Scientist: The surface to be covered, on an N-acetyltransferase domain-containing protein from Bacillota, is a patch of helices and loops where hydrophobic side chains lie among glutamates.

The target sequence is: MIDYIKTIEDLSLNAWPSHQMQIYDGWILRFSYFYTHRTNCVEQIGPSSLPFEEKIRYCEEIYRYWNTPCIFKITPLLPTAFDLMLEELGYEIEHVTEVKSMNLCQFVSKPIKVDVQISTKITPEWLETLFALKHTTNSTHRLIVPTMYAAIPKKTLAASILVDGKIRAIGLGILDRDHIGLYAINVDAKFRCHHLGRAVCQEILKAGIQEGAKKAYLQVVPDNLAAKNLYRSLGFQDTYTHWFRSKSLY

The starting minibinder, 67 residues long, is: MAKNLTEKEKKRAERLAKRLLEEDPLYQELPKEERKEYIKKLGKKAGPNQIKVFEYAEELVEELEKQ

Structure prediction before any mutation:
């Protein structure tokens, strides 16, 4: 279990790179102008030799310099004591996230009536759809996000579904080692009852299998029951949970 | 050291002991004979101000594991 969690965490770091990073005694401190928690947090990537109290203070100085909250990603790879220490230092839990995975031999596919376009390139139209569906209005984020997608160092499978000439659903598959990761699954609210989310996911997974993927993984918030039901019906199973411990530095 | 814990520190040790037993796969995957040393090393990694809390948590874990 711990070894597989380490594998998924490694894949996740590759799948969503940050603009800047620092390595500090087995931790990586990431920064991307606070778009999003995942790329603006501290993660454990190796063993530590320094006391956690000292390391936390060091991280707080770095994120104060970056003028963002100090955030630690908490996974089962970290001792429970570390999460408790952060709690007692005033760090609040944010963005609890469930990680699900599947052996692709267990993938459950249904016939698709909807055409899904798969591209190895993430187009400006795909990105504009992402911004529209996520309601991204921050001008800095709209400027930097395309560069973050361009910096992904692994093969991408960008899915889109057009309805009436307009993209109404998107998704992203990221191939790394023998895994395909599902990211950025977004469906226009007006079209949710048309099975577009399943169609996007199925075609990404099928394309991943053709590229040699043996396993799949994804991340989902606990209260997105529709997405969780879809993923279970595709063959995904619970693997672990992570969250962020966040503290405003002023 | 353990004798001089504040009530807040005693509650921290109690919470730590329960989390180790119930929620820490790093602890739970260890052979029983390695668990005491794991807690001790973890206290040293946490920092010098944490050592007495971890020592008490280790005592609490031993009591709970006997049950």
């Amino acid at each position: 279990m711990i070894d597989y969690i380490k594998t998924i965490e490694d894949l996740s770091l590759n799948a969503w790179p940050s603009h800047q990073m620092q390595i500090y005694d087995g931790w990586i401190l990431r920064f991307s102008y606070f778009y999003t928690h995942r790329t603006n947090c501290v993660e454990q990537i190796g063993p530590s030799s320094l006391p956690f109290e000292e390391k936390i203070r060091y991280c707080e100085e770095i994120y104060r310099y970056w003028n963002t909250p100090c955030i630690f990603k908490i996974t089962p790879l970290l001792p429970t004591a570390f999460d408790l220490m952060l709690e007692e230092l005033g760090y609040e839990i944010e963005h609890v996230t469930e990680v699900k995975s599947m052996n692709l031999c267990q993938f459950v596919s249904k016939p698709i009536k909807v055409d899904v376009q798969i591209s190895t390139k993430i187009t400006p139209e795909w990105l504009e759809t992402l911004f529209a569906l996520k309601h991204t209005t921050n001008s800095t984020h709209r400027l930097i996000v395309p560069t973050m997608y361009a910096a992904i160092p692994k093969k991408t499978l960008a899915a889109s579904i057009l309805v009436d000439g307009k993209i109404r659903a998107i998704g992203l598959g990221i191939l790394d080692r023998d895994h395909i990761g599902l990211y950025a699954i977004n469906v226009d609210a007006k079209f949710r009852c048309h099975h577009l989310g399943r169609a996007v996911c199925q075609e990404i997974l099928k394309a991943g299998i053709q590229e040699g993927a043996k396993k799949a993984y994804l991340q989902v918030v606990p209260d997105n029951l529709a997405a969780k039901n879809l993923y279970r019906s595709l063959g995904f199973q619970d693997t672990y949970t992570h969250w962020f411990r966040s503290k405003s530095l002023y | 050291m353990a004798k001089n814990l504040t009530e807040k520190e005693k509650k921290r040790a109690e919470r730590l002991a329960k989390r180790l037993l119930e929620e820490d796969p790093l602890y739970q995957e260890l052979p029983k004979e390695e668990r005491k040393e794991y807690i001790k090393k973890l206290g040293k990694k946490a920092g010098p101000n944490q050592i007495k809390v971890f020592e008490y948590a280790e005592e609490l874990v031993e009591e709970l594991e006997k049950q």

Colleague: Every structure and outcome here is a computed prediction, with no measurement behind it.

Scientist: The first design changes the binder by P to L at position 25, K to Y at 44, A to K at 46 and N to E at 49. How does it fare?

Colleague: It ranks lower than the start, which remains the incumbent. Originally P25 rests against target I2, while A46 touches target M85 and hydrogen-bonds to target E53, backbone to backbone. Lysine may crowd that spot, but the variant cannot be placed reliably.

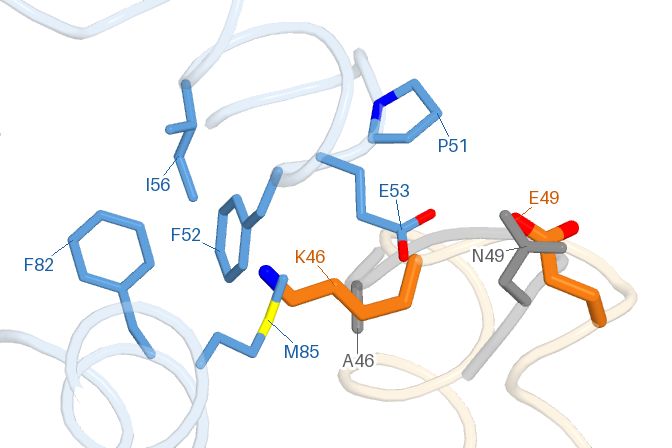
A to K at position 46 and N to E at 49, overlaid on the earlier pose near target E53 and M85, with old side chains gray, new ones orange and target residues blue. The close-ups each come from a single predicted structure, whose polar contacts are dashed; some don't hold up in repeat predictions, and the text doesn't count them.

Scientist: What about R to Y at position 15, in helix 1, with D to N at 24, in the following loop?

Colleague: The pair is predicted to impair binding, and its pose is uncertain. Tyrosine cannot keep R15's salt bridges to target E87 and E88, and asparagine may disturb D24's hydrogen bond to the backbone of target T80.

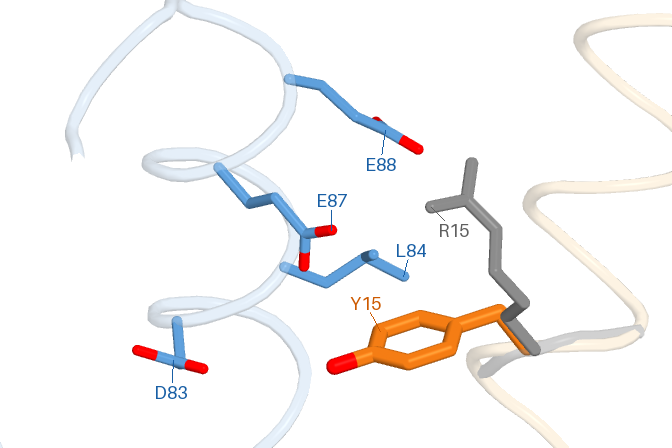
R to Y at position 15, overlaid on the earlier pose near target L84, E87 and E88.

Scientist: And E to D at position 23 with L to E at 42?

Colleague: That ranks lower, with no dependable pose. E23 only grazes target T80, but L42, in helix 3, lies against target P79 and A81, a nonpolar spot that probably disfavors a charge.

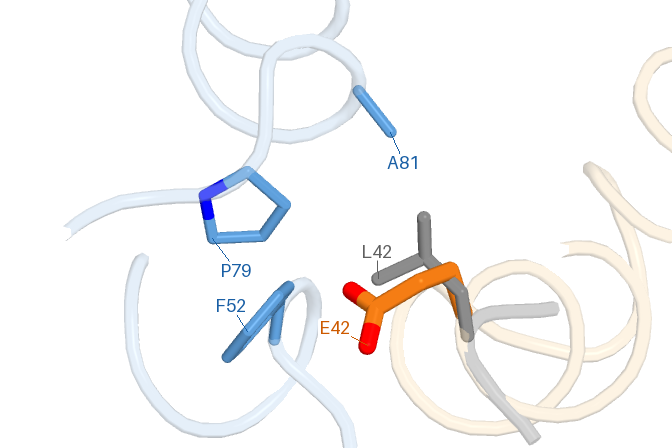
L to E at position 42, beside target P79 and A81.

Scientist: Suppose helix 3 takes K to E at position 44 and K to Q at 45.

Colleague: This is predicted to improve binding and becomes the incumbent. Q45 keeps lysine's packing and backbone hydrogen bond with target F52, and adds a bond to the backbone of target S48, which may explain the gain. Position 44 has no lasting contact either way. Elsewhere, L16 gains target L84 and L42 loses target A81.

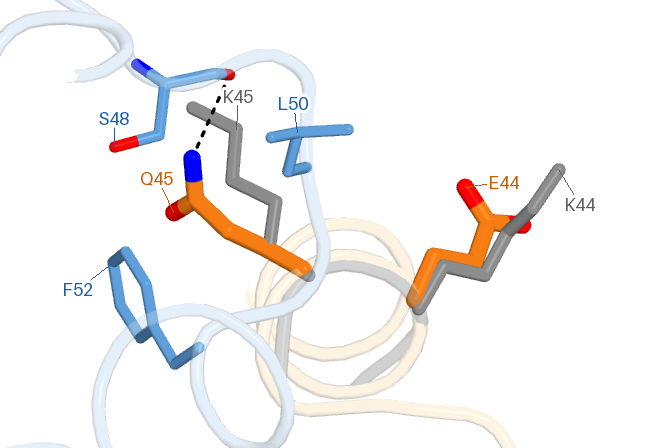
K to Q at position 45 and K to E at 44, with target S48, L50 and F52.

Scientist: What follows from L to I at position 16, L to A at 42, Q to K at 45 and V to A at 53?

Colleague: The design ranks far lower and has no trustworthy placement. It alters the leucines covering target A81, L84 and P79 and removes glutamine's hydrogen-bonding amide, so several losses may add up. Binder V53 has no stable contact to lose.

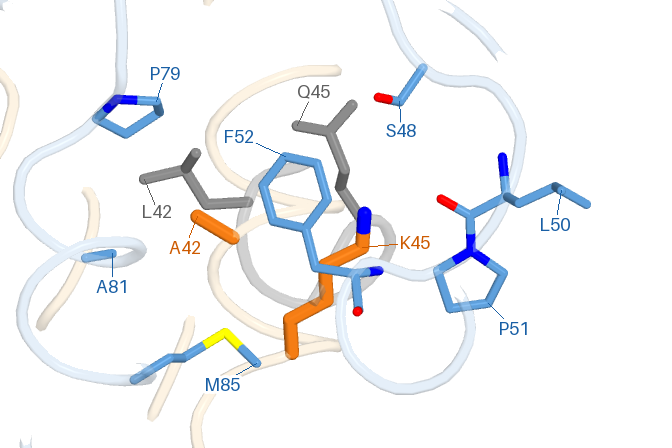
Q to K at position 45 and L to A at 42, overlaid on the earlier pose near target S48, F52 and P79.

Scientist: How about L to P at position 21, in helix 1, and Q to S at 50, in helix 4?

Colleague: It ranks higher, so both carry forward. Like glutamine, S50 hydrogen-bonds to target E53, and it adds a bond from its own backbone, perhaps because a shorter side chain allows a closer approach. Position 21 stays off the target, and some packing on target T80, L84 and M85 is lost.

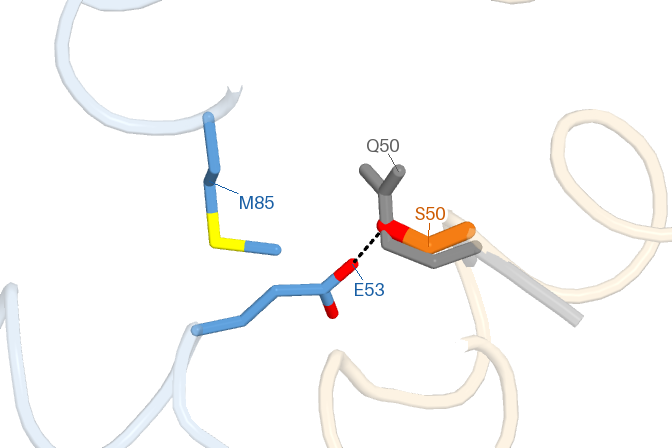
Q to S at position 50, beside target E53 and M85.

Scientist: Then R to M at position 19 with D to A at 24?

Colleague: Together they are predicted to impair binding. M19 spreads over target T80, A81 and L84 but gives up arginine's salt bridge to target E87, while A24 scarcely reaches target T80. The added nonpolar contact apparently does not compensate.

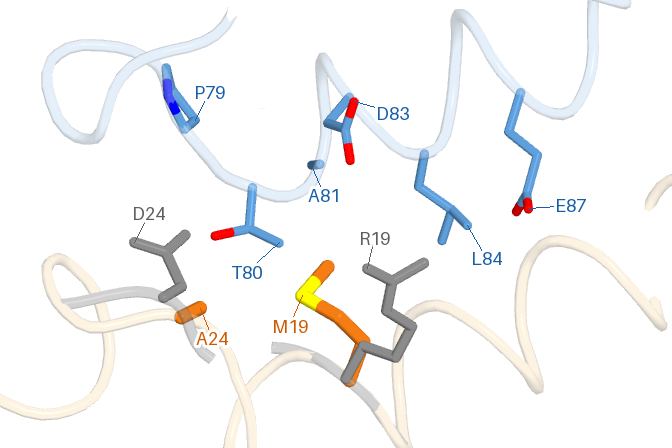
R to M at position 19 and D to A at 24, near target T80, L84 and E87.

Scientist: What do D to E at position 24 and F to M at 54 do?

Colleague: They rank far lower, leaving the pose unresolved. In the incumbent, D24 sits against target T80 and F54 against target A81. The charge is conserved, so the acid's length or the lost ring may matter.

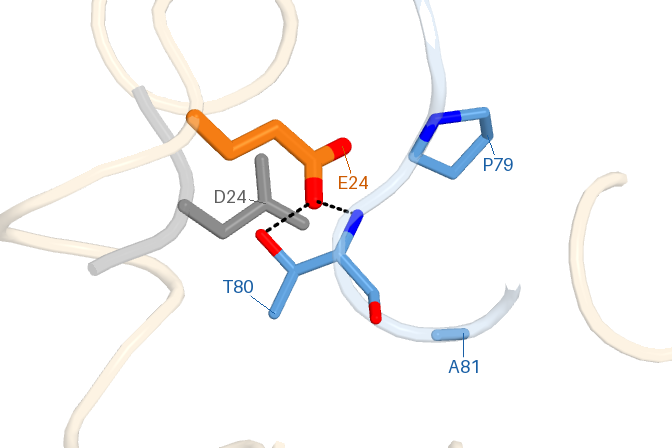
D to E at position 24, beside target P79, T80 and A81.

Scientist: And D to N at position 24 with N to Y at 49?

Colleague: This is predicted to impair binding greatly. The incumbent has D24 against target T80 and N49's backbone bonded to target E53. Lost charge or added bulk could be responsible, but there is no reliable pose to consult.

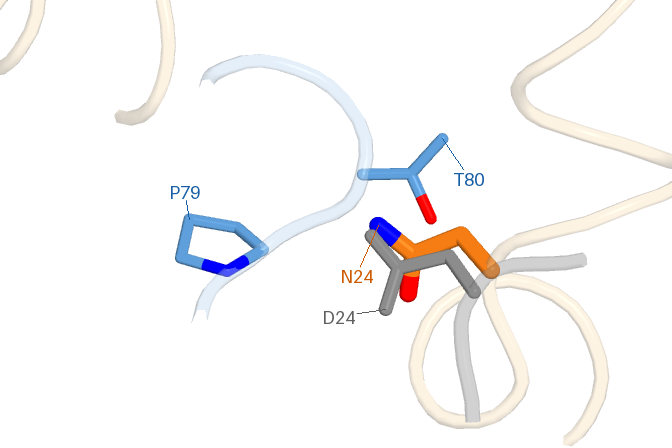
D to N at position 24, beside target P79 and T80.

Scientist: Where does Y to R at position 38 with S to L at 50 rank?

Colleague: Far lower, with its placement in doubt. Y38, in helix 3, only brushes target P79. Leucine lacks serine's hydroxyl for bonding to target E53, a plausible cost.

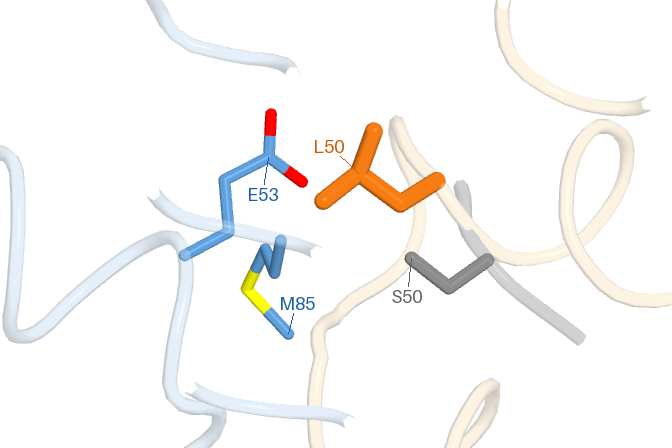
S to L at position 50, beside target E53 and M85.

Scientist: Consider L to V at position 26 and A to G at 46.

Colleague: That design ranks lower, and the contacts do not say why. Neither residue at 26 steadily engages the target here, and G46 keeps the backbone bond to target E53.

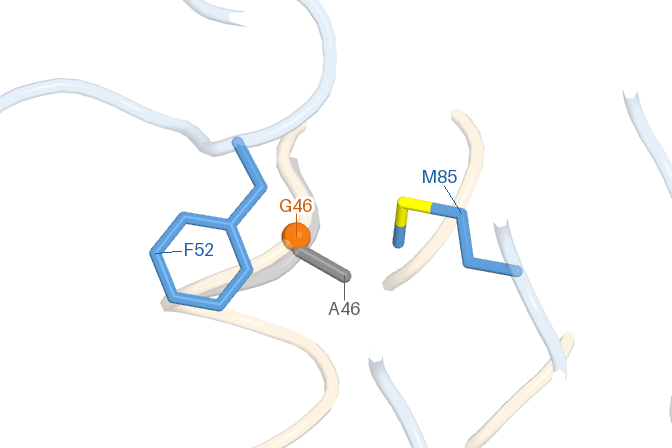
A to G at position 46, near target F52 and M85.

Scientist: What of L to I at position 20, E to D at 23, P to E at 25 and Q to K at 28?

Colleague: These are predicted to improve binding greatly, giving a new incumbent. In helix 1, I20 loses leucine's packing on target T80, and D23 loses a backbone bond to it. In helix 2, E25 now meets target P76, while K28 stays clear. The unchanged D24 gains hydrogen bonds with target T80, suggesting a better seated loop, though no single substitution can be credited. R12 gains a salt bridge to target E88, as R15 loses its own and R19 loses one to target E87.

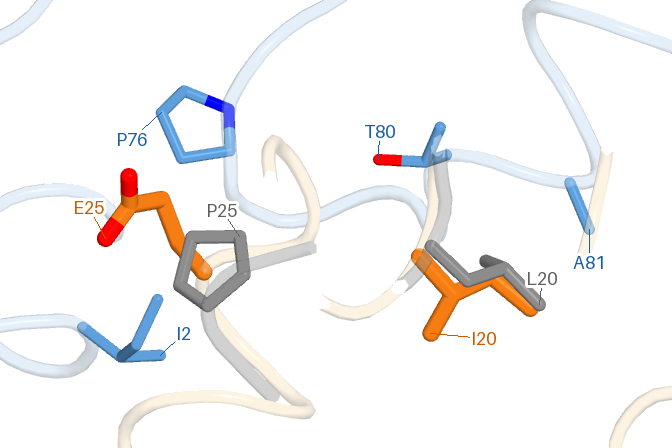
P to E at position 25 and L to I at 20, near target P76 and T80.

Scientist: How do R to F at position 12, R to V at 19, D to Y at 24 and L to I at 26 fare?

Colleague: They rank far lower. F12 covers target L84, M85 and E88 but forfeits the salt bridge, and V19 touches target T80 and L84. Y24 loses the hydrogen bonds with target T80, and I26 lets go of target I2 and P79. Extra hydrophobic contact seems a poor trade for those anchors.

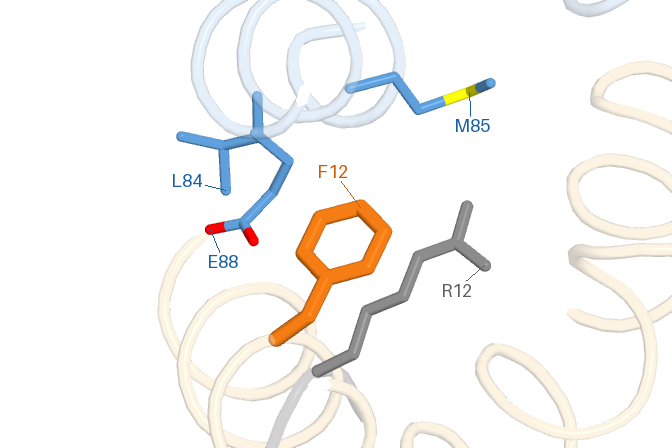
R to F at position 12, beside target L84, M85 and E88.

Scientist: And E to V at position 29, in helix 2, with G to H at 47, in a loop?

Colleague: The pair is predicted to impair binding. V29 still touches target I2. H47 leans on target E53 while S50's hydrogen bond to that glutamate disappears, so histidine may displace a useful partner.

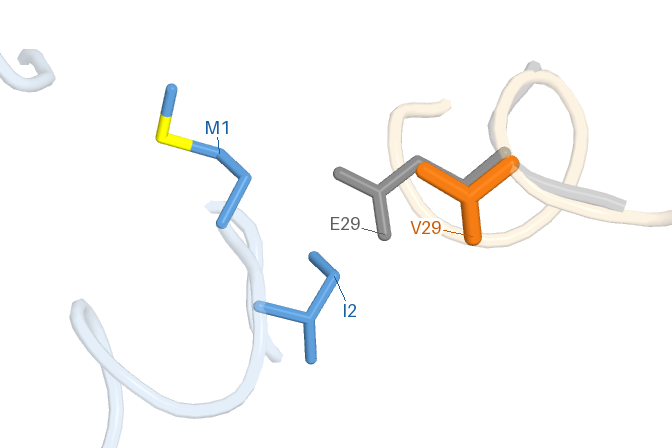
E to V at position 29, beside target M1 and I2.

Scientist: What about E to K at position 29, Y to M at 38, A to G at 46 and G to H at 47?

Colleague: This one ranks far lower, without a credible pose. The original residues meet or skim target I2, P79, E53 and P51. Shifting the glycine might distort the turn that presents A46's backbone to target E53.

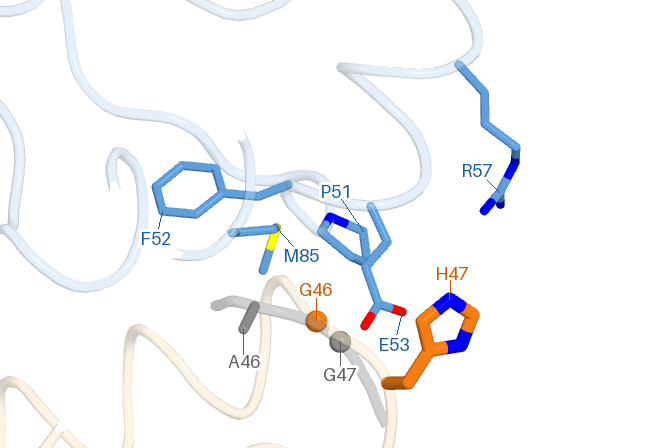
G to H at position 47 and A to G at 46, overlaid on the earlier pose near target P51, F52 and E53.

Scientist: Take D to N at position 24 with Q to K at 45.

Colleague: That is predicted to impair binding severely, and the geometry is uncertain. In the incumbent, D24 and Q45 bond to the backbones of target T80 and L50, respectively, so both anchors may suffer.

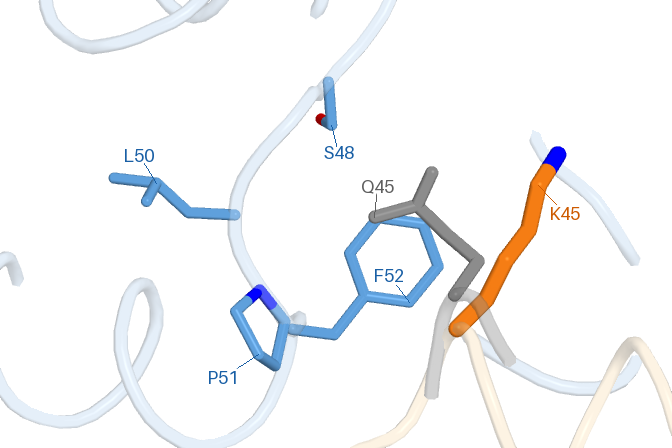
Q to K at position 45, near target S48, L50 and F52.

Scientist: And R to E at position 15 with Y to D at 38?

Colleague: It ranks far lower, with no settled pose. An acid replaces the arginine paired with target E87, probably bringing repulsion, and another would lie near nonpolar target P79.

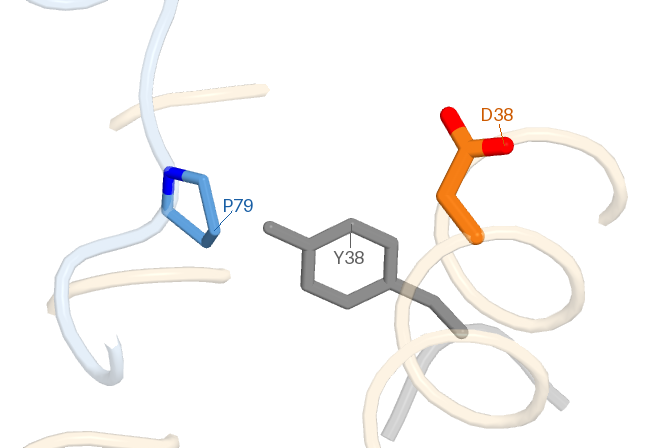
Y to D at position 38, overlaid on the earlier pose near target P79.

Scientist: Which design ranks highest overall?

Colleague: The one carrying I20, P21, D23, E25, K28, E44, Q45 and S50. It ranks far higher than the start, and its interface is predicted with confidence.

Its sequence is: MAKNLTEKEKKRAERLAKRIPEDDELYKELPKEERKEYIKKLGEQAGPNSIKVFEYAEELVEELEKQ

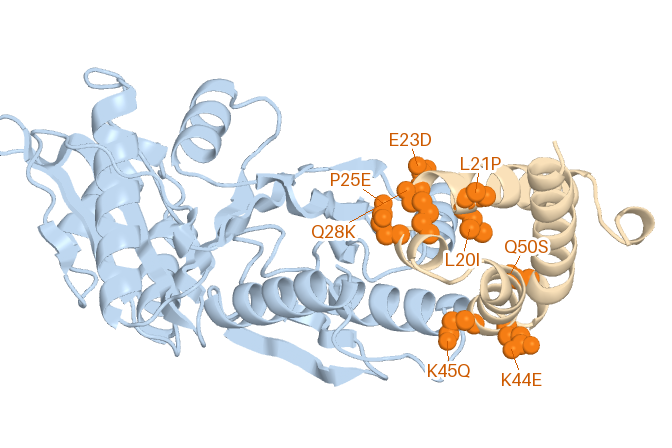
The final complex, with the target pale blue, the binder pale orange and side chains that differ from the start as orange spheres.

Scientist: So what does this target want from a binder?

Colleague: The predictions favor arginines at 12 and 15 facing target E88 and E87, and hydrophobic L16, L26, L42 and F54 over target I2, P79 and A81. R19, E25 and E29 add packing on target L84, P76 and I2. They also favor specific polar anchors: aspartate at 24 for target T80, glutamine at 45 for the target backbone around L50, and serine at 50 for target E53, with the backbone at 45 and 46 bonded to target F52 and E53.

They disfavor acids at 15 or 42, bulk at 46, 47 or 50, and trading polar anchors for hydrophobic contact. Every design replacing D24 ranks lower, but substitutions always come in groups, so each single-position preference remains an inference.